The target was a DUF2778 domain-containing protein from Enterobacterales.

Target sequence: MAHWTYRQSTGELFRDNKFIERGYSGVLTNKNNPDREQVRGMGPIPRGTWKIGSTGTGNGPLTITLIHIRGNSYARDMSTFRMHGEKRHGTPGFASAGCIIMGPRTRLLVSNDHGALLEVIR

Starting antibody Fv: VH: QVQLVESGGGVVQPGRSLRLSCAASGFTLSDSFMHWVRQAPGKGLEWVAVIYGLSNKKSYIESVKGRFTISRDNSKNTLYLQMNSLRVEDTAVYYCALTTFEDPGSIENWGQGTLVTVSS VL: DVVMTQSPLSLAVTLGQPASISCRSTQSLDDYDDGDPVNWFQQRPGQSPRRLIYKVSERDSGVPDRFSGSESGTDFTLKISRVEAEDVGLYYCMQGSQSPKTFGQGTKVEIK

Backbone model:
């Protein structure tokens, strides 16, 4: 089973220590800022252990649910975190209130590892 | 050059089964989303089923759930639709269709179609 | 399921004149789909569908520039600036942002 890692500070995603893509999580000055992970609705996905869940279409094609396993929740709703695509309208880079934004090729690869762990690190 | 060629259509009685095939070339089947879309005679297009790339995740319209199974054989670059418990309302031309992961909201390529007629 | 409603369902056009086909969705399509909520397809008589327009307004390879697509809210429009004889056939919009993908009812374009 693959082991995934997302680095908050760079937006980099790795599969078994192999670099896959640079995306982002969070918005405005909170985007990719580990020191802002506590900020509900704006900060990046909090550090901790997550699991790759089911794939659906809630935020467009290849929307992947991320299941919180361990780590500080900061009173954020941990059931709302997903990996999904960019917004169609507006400036690129503004699609996340905490979800991980990645391109469709990356989301396809992640979706193939349903049940694998995703470690979010600083 | 992408090519999609459907086969396996024919005339069958209600309650019987058919298996449709779609031979694909010009791309790697595992790197794409493959669909079946149908068109009843004189009617519009209706999306039926999809199989996602490497995940083998499948989705169907409600009217075919439990009766139809989409599958693929990556070694033969072939998509299948197993249609069981066929009904008269399943009568249609069935198209194999392709979505690349670069544009998952689209359907980029279509086959020529194969006719399935369900009648007593 | 998202319902896509096309209007008109039949359109008779004089050669060289413009044609316009609209498609309305029952819900917003545009937030999170990597930029492609609506496609338009052409089905010439006796043929399979062919993609004309993707990402609302982008012409597919080999599609003449007389075809264009646009949007306004939940309304989507396909325009043919000057209809030619080869444009006869059925036209479908499709939303692809939500499962299941759904098509409009189709618009038959004919020459008067």
């Amino acid at each position: 089973m693959a082991h995934w890692t997302y680095r908050q500070s760079t937006g980099e995603l790795f599969r078994d220590n192999k670099f896959i893509e640079r995306g982002y999580s969070g918005v405005l000055t909170n985007k990719n800022n580990p020191d802002r992970e506590q900020v509900r609705g704006m900060g990046p996905i909090p550090r901790g252990t997550w699991k790759i869940g089911s794939t659906g279409t809630g935020n467009g094609p290849l929307t992947i649910t991320l299941i919180h396993i361990r780590g500080n929740s900061y009173a954020r709703d941990m059931s709302t975190f997903r990996m999904h695509g960019e917004k169609r309208h507006g400036t690129p880079g503004f699609a996340s209130a905490g979800c991980i934004i990645m391109g469709p090729r990356t989301r396809l690869l992640v979706s193939n590892d349903h049940g694998a762990l995703l470690e979010v690190i600083r | 050059q992408v090519q999609l060629v459907e086969s396996g259509g024919g005339v069958v009685q209600p309650g019987r089964s058919l298996r449709l095939s779609c031979a694909a070339s010009g791309f790697t089947l595992s790197d794409s989303f493959m669909h079946w879309v149908r068109q009843a005679p004189g009617k519009g297009l209706e999306w039926v089923a999809v199989i996602y790339g490497l995940s083998n995740k499948k989705s169907y319209i409600e009217s075919v759930k439990g009766r139809f199974t989409i599958s693929r054989d990556n070694s033969k670059n072939t998509l299948y639709l197993q249609m069981n418990s066929l009904r008269v309302e399943d009568t249609a031309v069935y198209y194999c269709a392709l979505t690349t992961f670069e544009d998952p909201g689209s359907i980029e390529n279509w086959g020529q179609g194969t006719l399935v007629t369900v009648s007593s | 399921d998202v319902v896509m409603t096309q209007s008109p369902l039949s359109l008779a056009v004089t050669l060289g004149q413009p044609a316009s086909i609209s498609c309305r969705s029952t819900q917003s399509l545009d937030d999170y789909d990597d930029g492609d909520p609506v496609n338009w397809f052409q089905q010439r008589p006796g043929q399979s569908p062919r993609r004309l327009i993707y990402k609302v307004s982008e012409r597919d390879s080999g599609v003449p520039d007389r075809f264009s697509g646009s949007e306004s809210g939940t309304d989507f429009t396909l325009k043919i600036s000057r209809v030619e004889a080869e444009d006869v056939g059925l036209y479908y919009c499709m939303q692809g942002s939500q499962s299941p993908k759904t098509f409009g009812q189709g618009t038959k374009v004919e020459i008067k």

All structures and all effects of sequence changes described here were computed predictions, not measurements.

## Trial 1: H:Ser55Gln

The first replacement lengthened H:Ser55 in CDR-H2, whose backbone hydrogen-bonded to target Asn112. (H: and L: mark the binder's heavy and light chains, target residues have no prefix, and each chain is numbered sequentially.) Computed binding went up, and the variant became the current lead.

The glutamine lay against Asn112 and hydrogen-bonded to its backbone, so the longer polar side chain probably helped through its reach. Elsewhere, H:Lys57 gained contact with Ser111 but lost its hydrogen bond to Thr55, and H:Phe33 lost contact with Leu108.

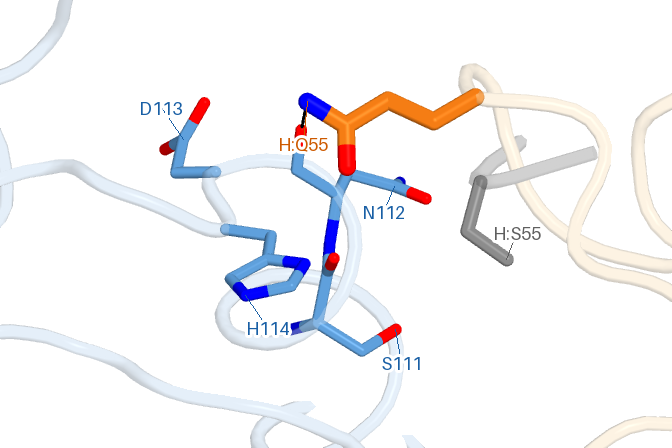
H:Ser55Gln is shown with the old side chain in gray, the new one in orange, and target Ser111 through His114 in blue. In every panel, a dashed line is a polar contact in that particular model; the text counts only contacts that most of the models share.

## Trial 2: H:Tyr52Asn

Asparagine replaced H:Tyr52, a CDR-H2 residue that only grazed Thr55, Leu62 and Leu108. Computed binding went down sharply, and the complex could not be modelled reliably. The ring may have covered this largely nonpolar patch in a way that a short amide could not.

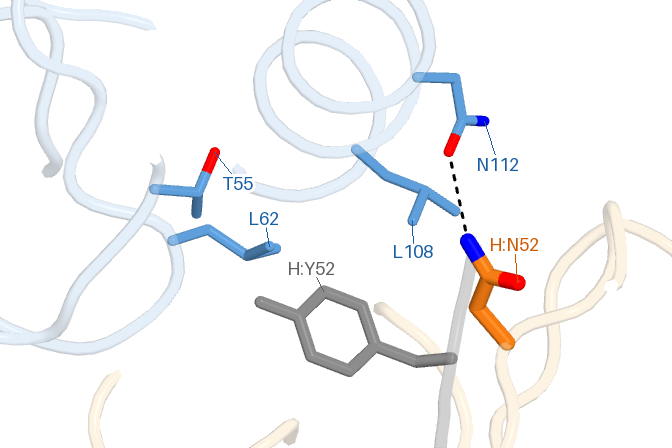
H:Tyr52Asn is shown beside target Thr55, Leu62, Leu108 and Asn112.

## Trial 3: L:Ser99Asp

In CDR-L3, L:Ser99 rested against Thr57 and made a backbone hydrogen bond to it. With aspartate there, computed binding was essentially unchanged, and serine was kept. Both interactions survived, which may explain the tolerance: a backbone bond need not depend on the side chain.

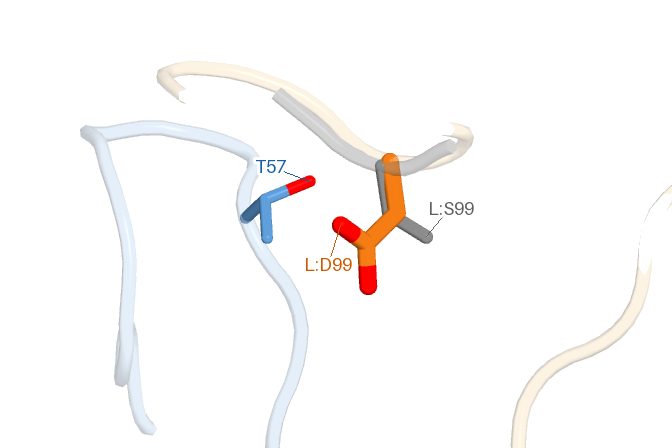
L:Ser99Asp is shown next to target Thr57.

## Trial 4: L:Pro37Trp

Tryptophan took the place of L:Pro37, which sat against Arg88 from CDR-L1. Computed binding fell steeply, leaving no trustworthy structure to inspect. The bulky indole may not have fitted, or the loop may have needed proline's rigidity.

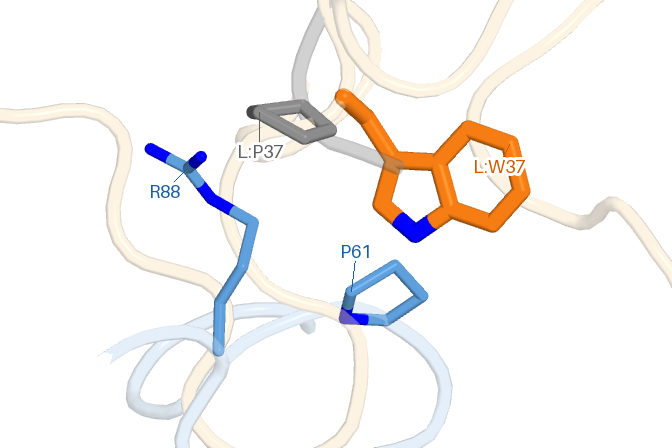
L:Pro37Trp is overlaid on the earlier design's pose, with target Pro61 and Arg88.

## Trial 5: L:Tyr32Asn

This replacement shrank L:Tyr32 in CDR-L1, which touched Asn59, Ala95 and the stretch from His84 to Lys87. Computed binding held about steady, and the current lead kept its tyrosine.

Asparagine still contacted Gly85 through Lys87, hydrogen-bonded to the backbone of Asn59, and paired backbone to backbone with Arg88. L:Gln98 also gained a hydrogen bond to the Thr57 backbone. These polar links plausibly offset the loss of the ring.

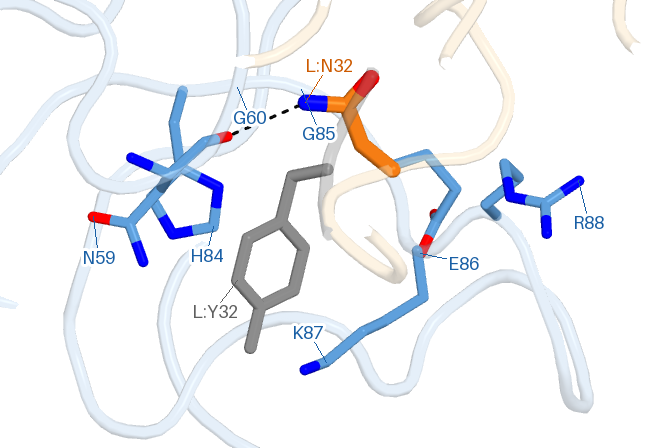
L:Tyr32Asn is shown among target Asn59, Gly60 and His84 through Arg88.

## Trial 6: H:Pro104Asp

H:Pro104 in CDR-H3, nestled against the target's Pro61 and Pro104, was changed to aspartate. A large drop in computed binding followed, with no dependable placement of the antibody. Burying a charge among nonpolar rings was probably costly, and the loop may also have lost its shape.

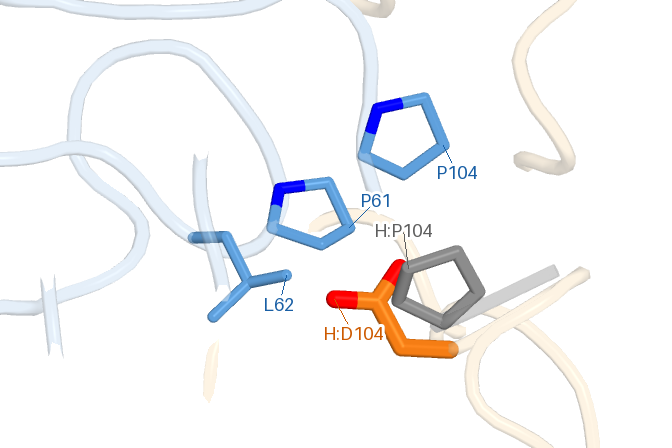
H:Pro104Asp is overlaid on the earlier design's pose, with target Pro61, Leu62 and Pro104.

## Trial 7: L:Tyr32Pro

L:Tyr32, still lying against Asn59, Ala95 and His84 through Lys87, was next replaced by proline. Computed binding went far down, and the modelled arrangement was uncertain.

Since asparagine had been tolerated, the backbone was a likelier cause than the missing ring. Both tyrosine and asparagine had been modelled with backbone hydrogen bonds to the target, whereas proline lacks an amide hydrogen and restricts how a loop can bend.

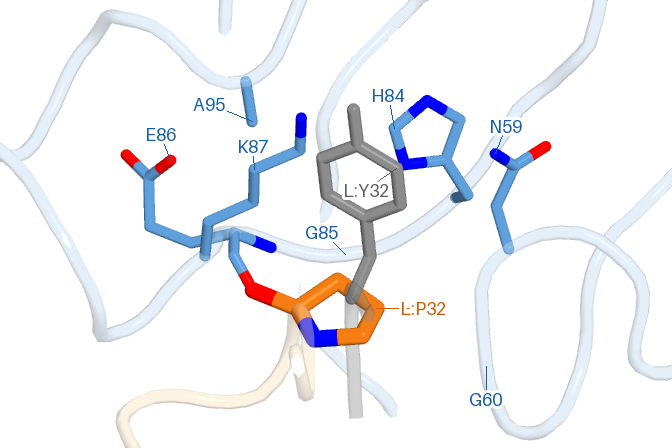
L:Tyr32Pro is shown with target Asn59, Gly60, His84 through Lys87, and Ala95.

## Trial 8: L:Leu29Tyr

Tyrosine replaced L:Leu29, a CDR-L1 residue whose backbone hydrogen-bonded to Arg88. Computed binding rose, and the replacement joined H:Ser55Gln in the current lead.

The tyrosine only brushed Arg88. Meanwhile, L:Gln98 gained a hydrogen bond to the Thr57 backbone, and L:Asp30 lost contact with His89. These contacts did not clearly explain the gain.

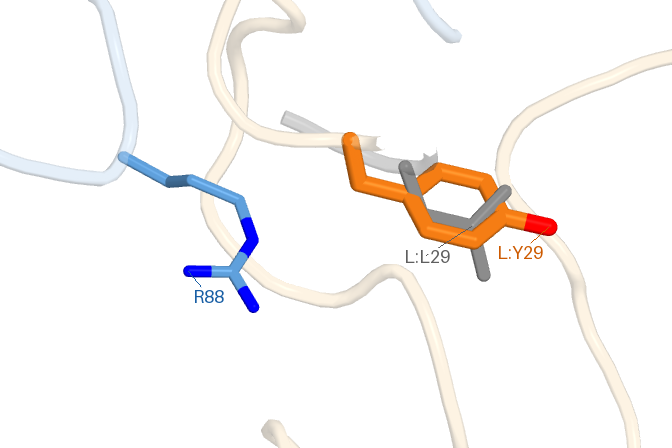
L:Leu29Tyr is shown near target Arg88.

## Trial 9: H:Tyr52Met

H:Tyr52, which now leaned on Thr55, was exchanged for methionine. Computed binding dropped by a wide margin. Methionine scarcely reached Thr55, and H:Lys57 lost contact with Ser111, although H:Pro104 picked up Leu62. Together with the asparagine result, this suggested a need for tyrosine's broad, rigid shape that hydrophobicity alone could not meet.

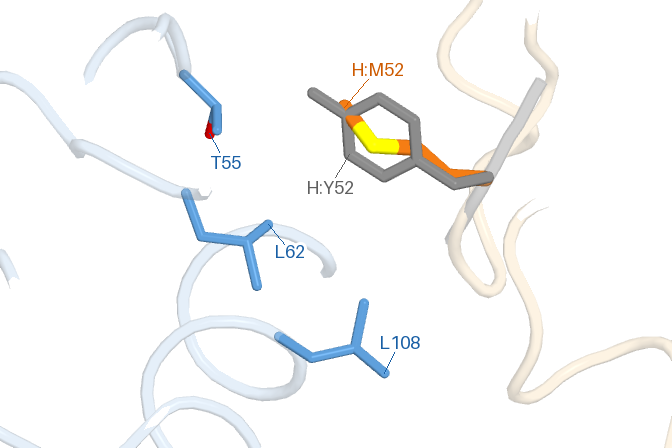
H:Tyr52Met is shown beside target Thr55, Leu62 and Leu108.

## Trial 10: L:Ser97Arg

L:Ser97 in CDR-L3 made only glancing contact with Thr57, Gly60 and Pro61. Replacing it with arginine sent computed binding sharply down.

Arginine nevertheless touched Gly60 and hydrogen-bonded to the backbones of Thr57 and Gly58, while L:Asp34 gained a bond to the Glu86 backbone. The added contacts did not account for the loss. Perhaps confining a long, charged side chain cost more than they returned.

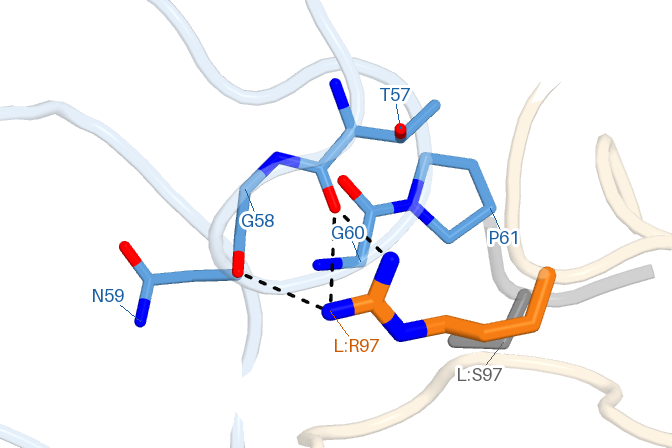
L:Ser97Arg is shown along target Thr57 through Pro61.

## Trial 11: H:Gly105Tyr

This trial put tyrosine at H:Gly105 in CDR-H3, just within reach of Pro61. Computed binding fell greatly, and no reliable complex emerged. There may have been no room for a ring, or the loop may have used backbone angles accessible mainly to glycine.

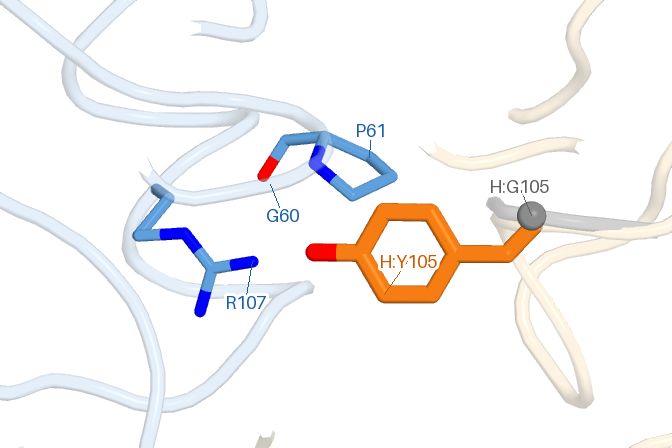
H:Gly105Tyr is overlaid on the earlier design's pose, with target Gly60, Pro61 and Arg107.

## Trial 12: L:Gln98Val

Valine replaced L:Gln98, the CDR-L3 residue hydrogen-bonded to the backbone of Thr57. The result was a steep fall in computed binding and a structure too uncertain to interpret. Valine's short, nonpolar side chain cannot make that bond, which likely contributed.

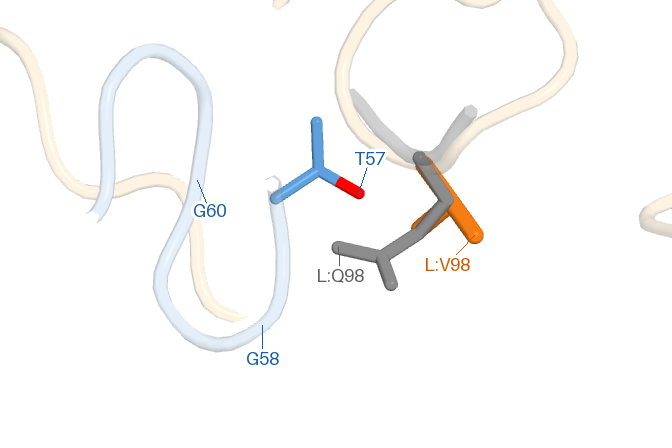
L:Gln98Val is shown with target Thr57, Gly58 and Gly60.

## Trial 13: L:Gly35Ser

L:Gly35 in CDR-L1, which skimmed Arg88, became serine. Computed binding went down, though not drastically. Serine made similarly faint contact, while framework residue L:Glu71 lost a hydrogen bond to His89. A small change in loop geometry may have been responsible.

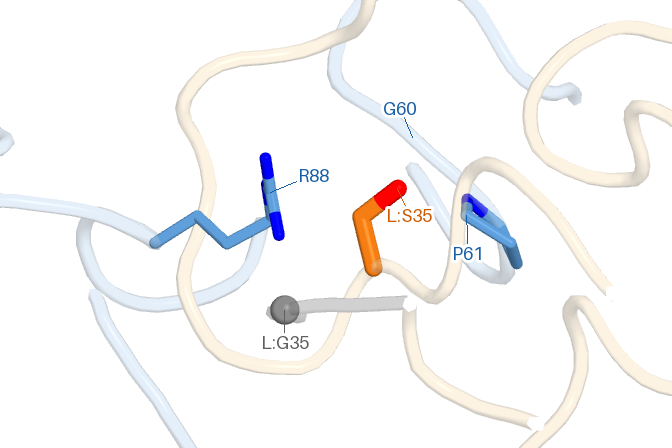
L:Gly35Ser is shown near target Gly60, Pro61 and Arg88.

## Trial 14: H:Gly53Glu

Glutamate was placed at H:Gly53 in CDR-H2, which lightly touched Leu108 and Asn112. Computed binding declined severely, with no credible model of the complex. A charged side chain beside the target's helix could have crowded it or been poorly solvated next to the leucine.

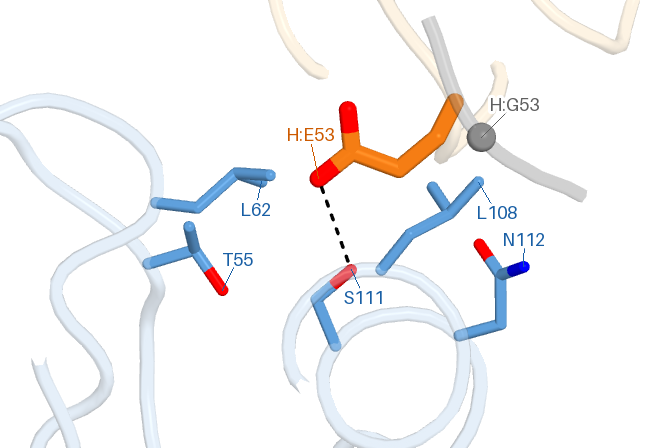
H:Gly53Glu is shown with target Thr55, Leu62, Leu108, Ser111 and Asn112.

## Trial 15: H:Phe101Val

H:Phe101 in CDR-H3, which lay against the helical residues Arg105 and Leu108, was shortened to valine. Computed binding went up, and the replacement was carried into the current lead.

Valine retained those contacts and added the target's Pro104, while neighboring H:Glu102 formed a salt bridge with Arg105. The compact side chain may have let the loop settle closer to the helix. Farther away, His89 regained contact with L:Asp30 and lost its hydrogen bond with L:Glu71.

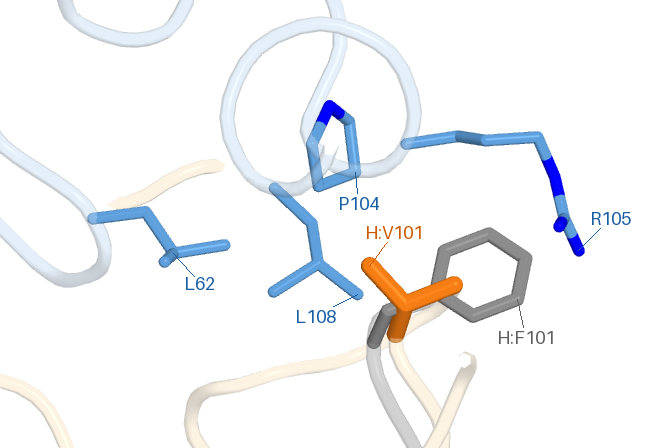
H:Phe101Val is shown with target Leu62, Pro104, Arg105 and Leu108.

## Trial 16: H:Phe33Val

Valine was also tried at H:Phe33 in CDR-H1, which rested on Leu62. Computed binding went down heavily, and the antibody's position became uncertain, so phenylalanine stayed. Valine was probably too short to fill the space beside Leu62.

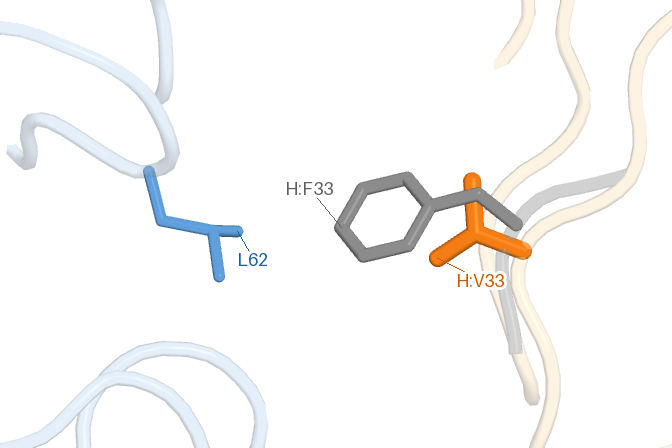
H:Phe33Val is overlaid on the earlier design's pose, with target Leu62.

## What the predictions favored

The best design was H:Ser55Gln + H:Phe101Val + L:Leu29Tyr, with computed binding far above that of the start and a confidently predicted interface.

Final sequence: VH: QVQLVESGGGVVQPGRSLRLSCAASGFTLSDSFMHWVRQAPGKGLEWVAVIYGLQNKKSYIESVKGRFTISRDNSKNTLYLQMNSLRVEDTAVYYCALTTVEDPGSIENWGQGTLVTVSS VL: DVVMTQSPLSLAVTLGQPASISCRSTQSYDDYDDGDPVNWFQQRPGQSPRRLIYKVSERDSGVPDRFSGSESGTDFTLKISRVEAEDVGLYYCMQGSQSPKTFGQGTKVEIK

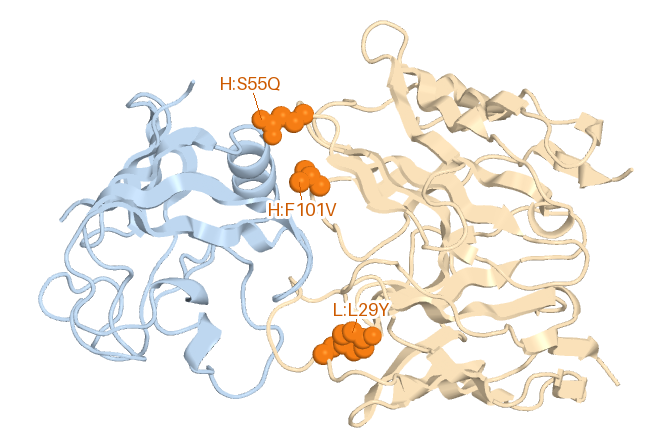
The whole final complex is shown with the target in pale blue, the binder in pale orange, and the side chains of H:Ser55Gln + H:Phe101Val + L:Leu29Tyr as orange spheres.

Around the target's Pro61, Leu62, Pro104 and Leu108, the predictions favored nonpolar side chains sized to each site: aromatic rings at H:Phe33 and H:Tyr52, a compact H:Val101, and a rigid H:Pro104. Polar contacts bordered this patch, with H:Gln55 reaching the Asn112 backbone and the acidic H:Asp31 and H:Glu102 pairing with Arg105.

In the light chain, the favored design bonded to Thr57 through L:Gln98 and the backbone of L:Ser99, and held L:Pro37 against Arg88. Asparagine could stand in for L:Tyr32, and tyrosine was preferred to L:Leu29 for unclear reasons. L:Asp33 and L:Glu71 formed salt bridges with Arg88, as did L:Asp34 with Arg107, although no trial tested the acidic residues of either chain.

The predictions argued against adding charge beside the nonpolar patch, enlarging H:Gly53, H:Gly105, L:Gly35 or L:Ser97, and replacing L:Tyr32 with proline. They favored preserving loop shape and fit, even at positions that made little direct contact with the target.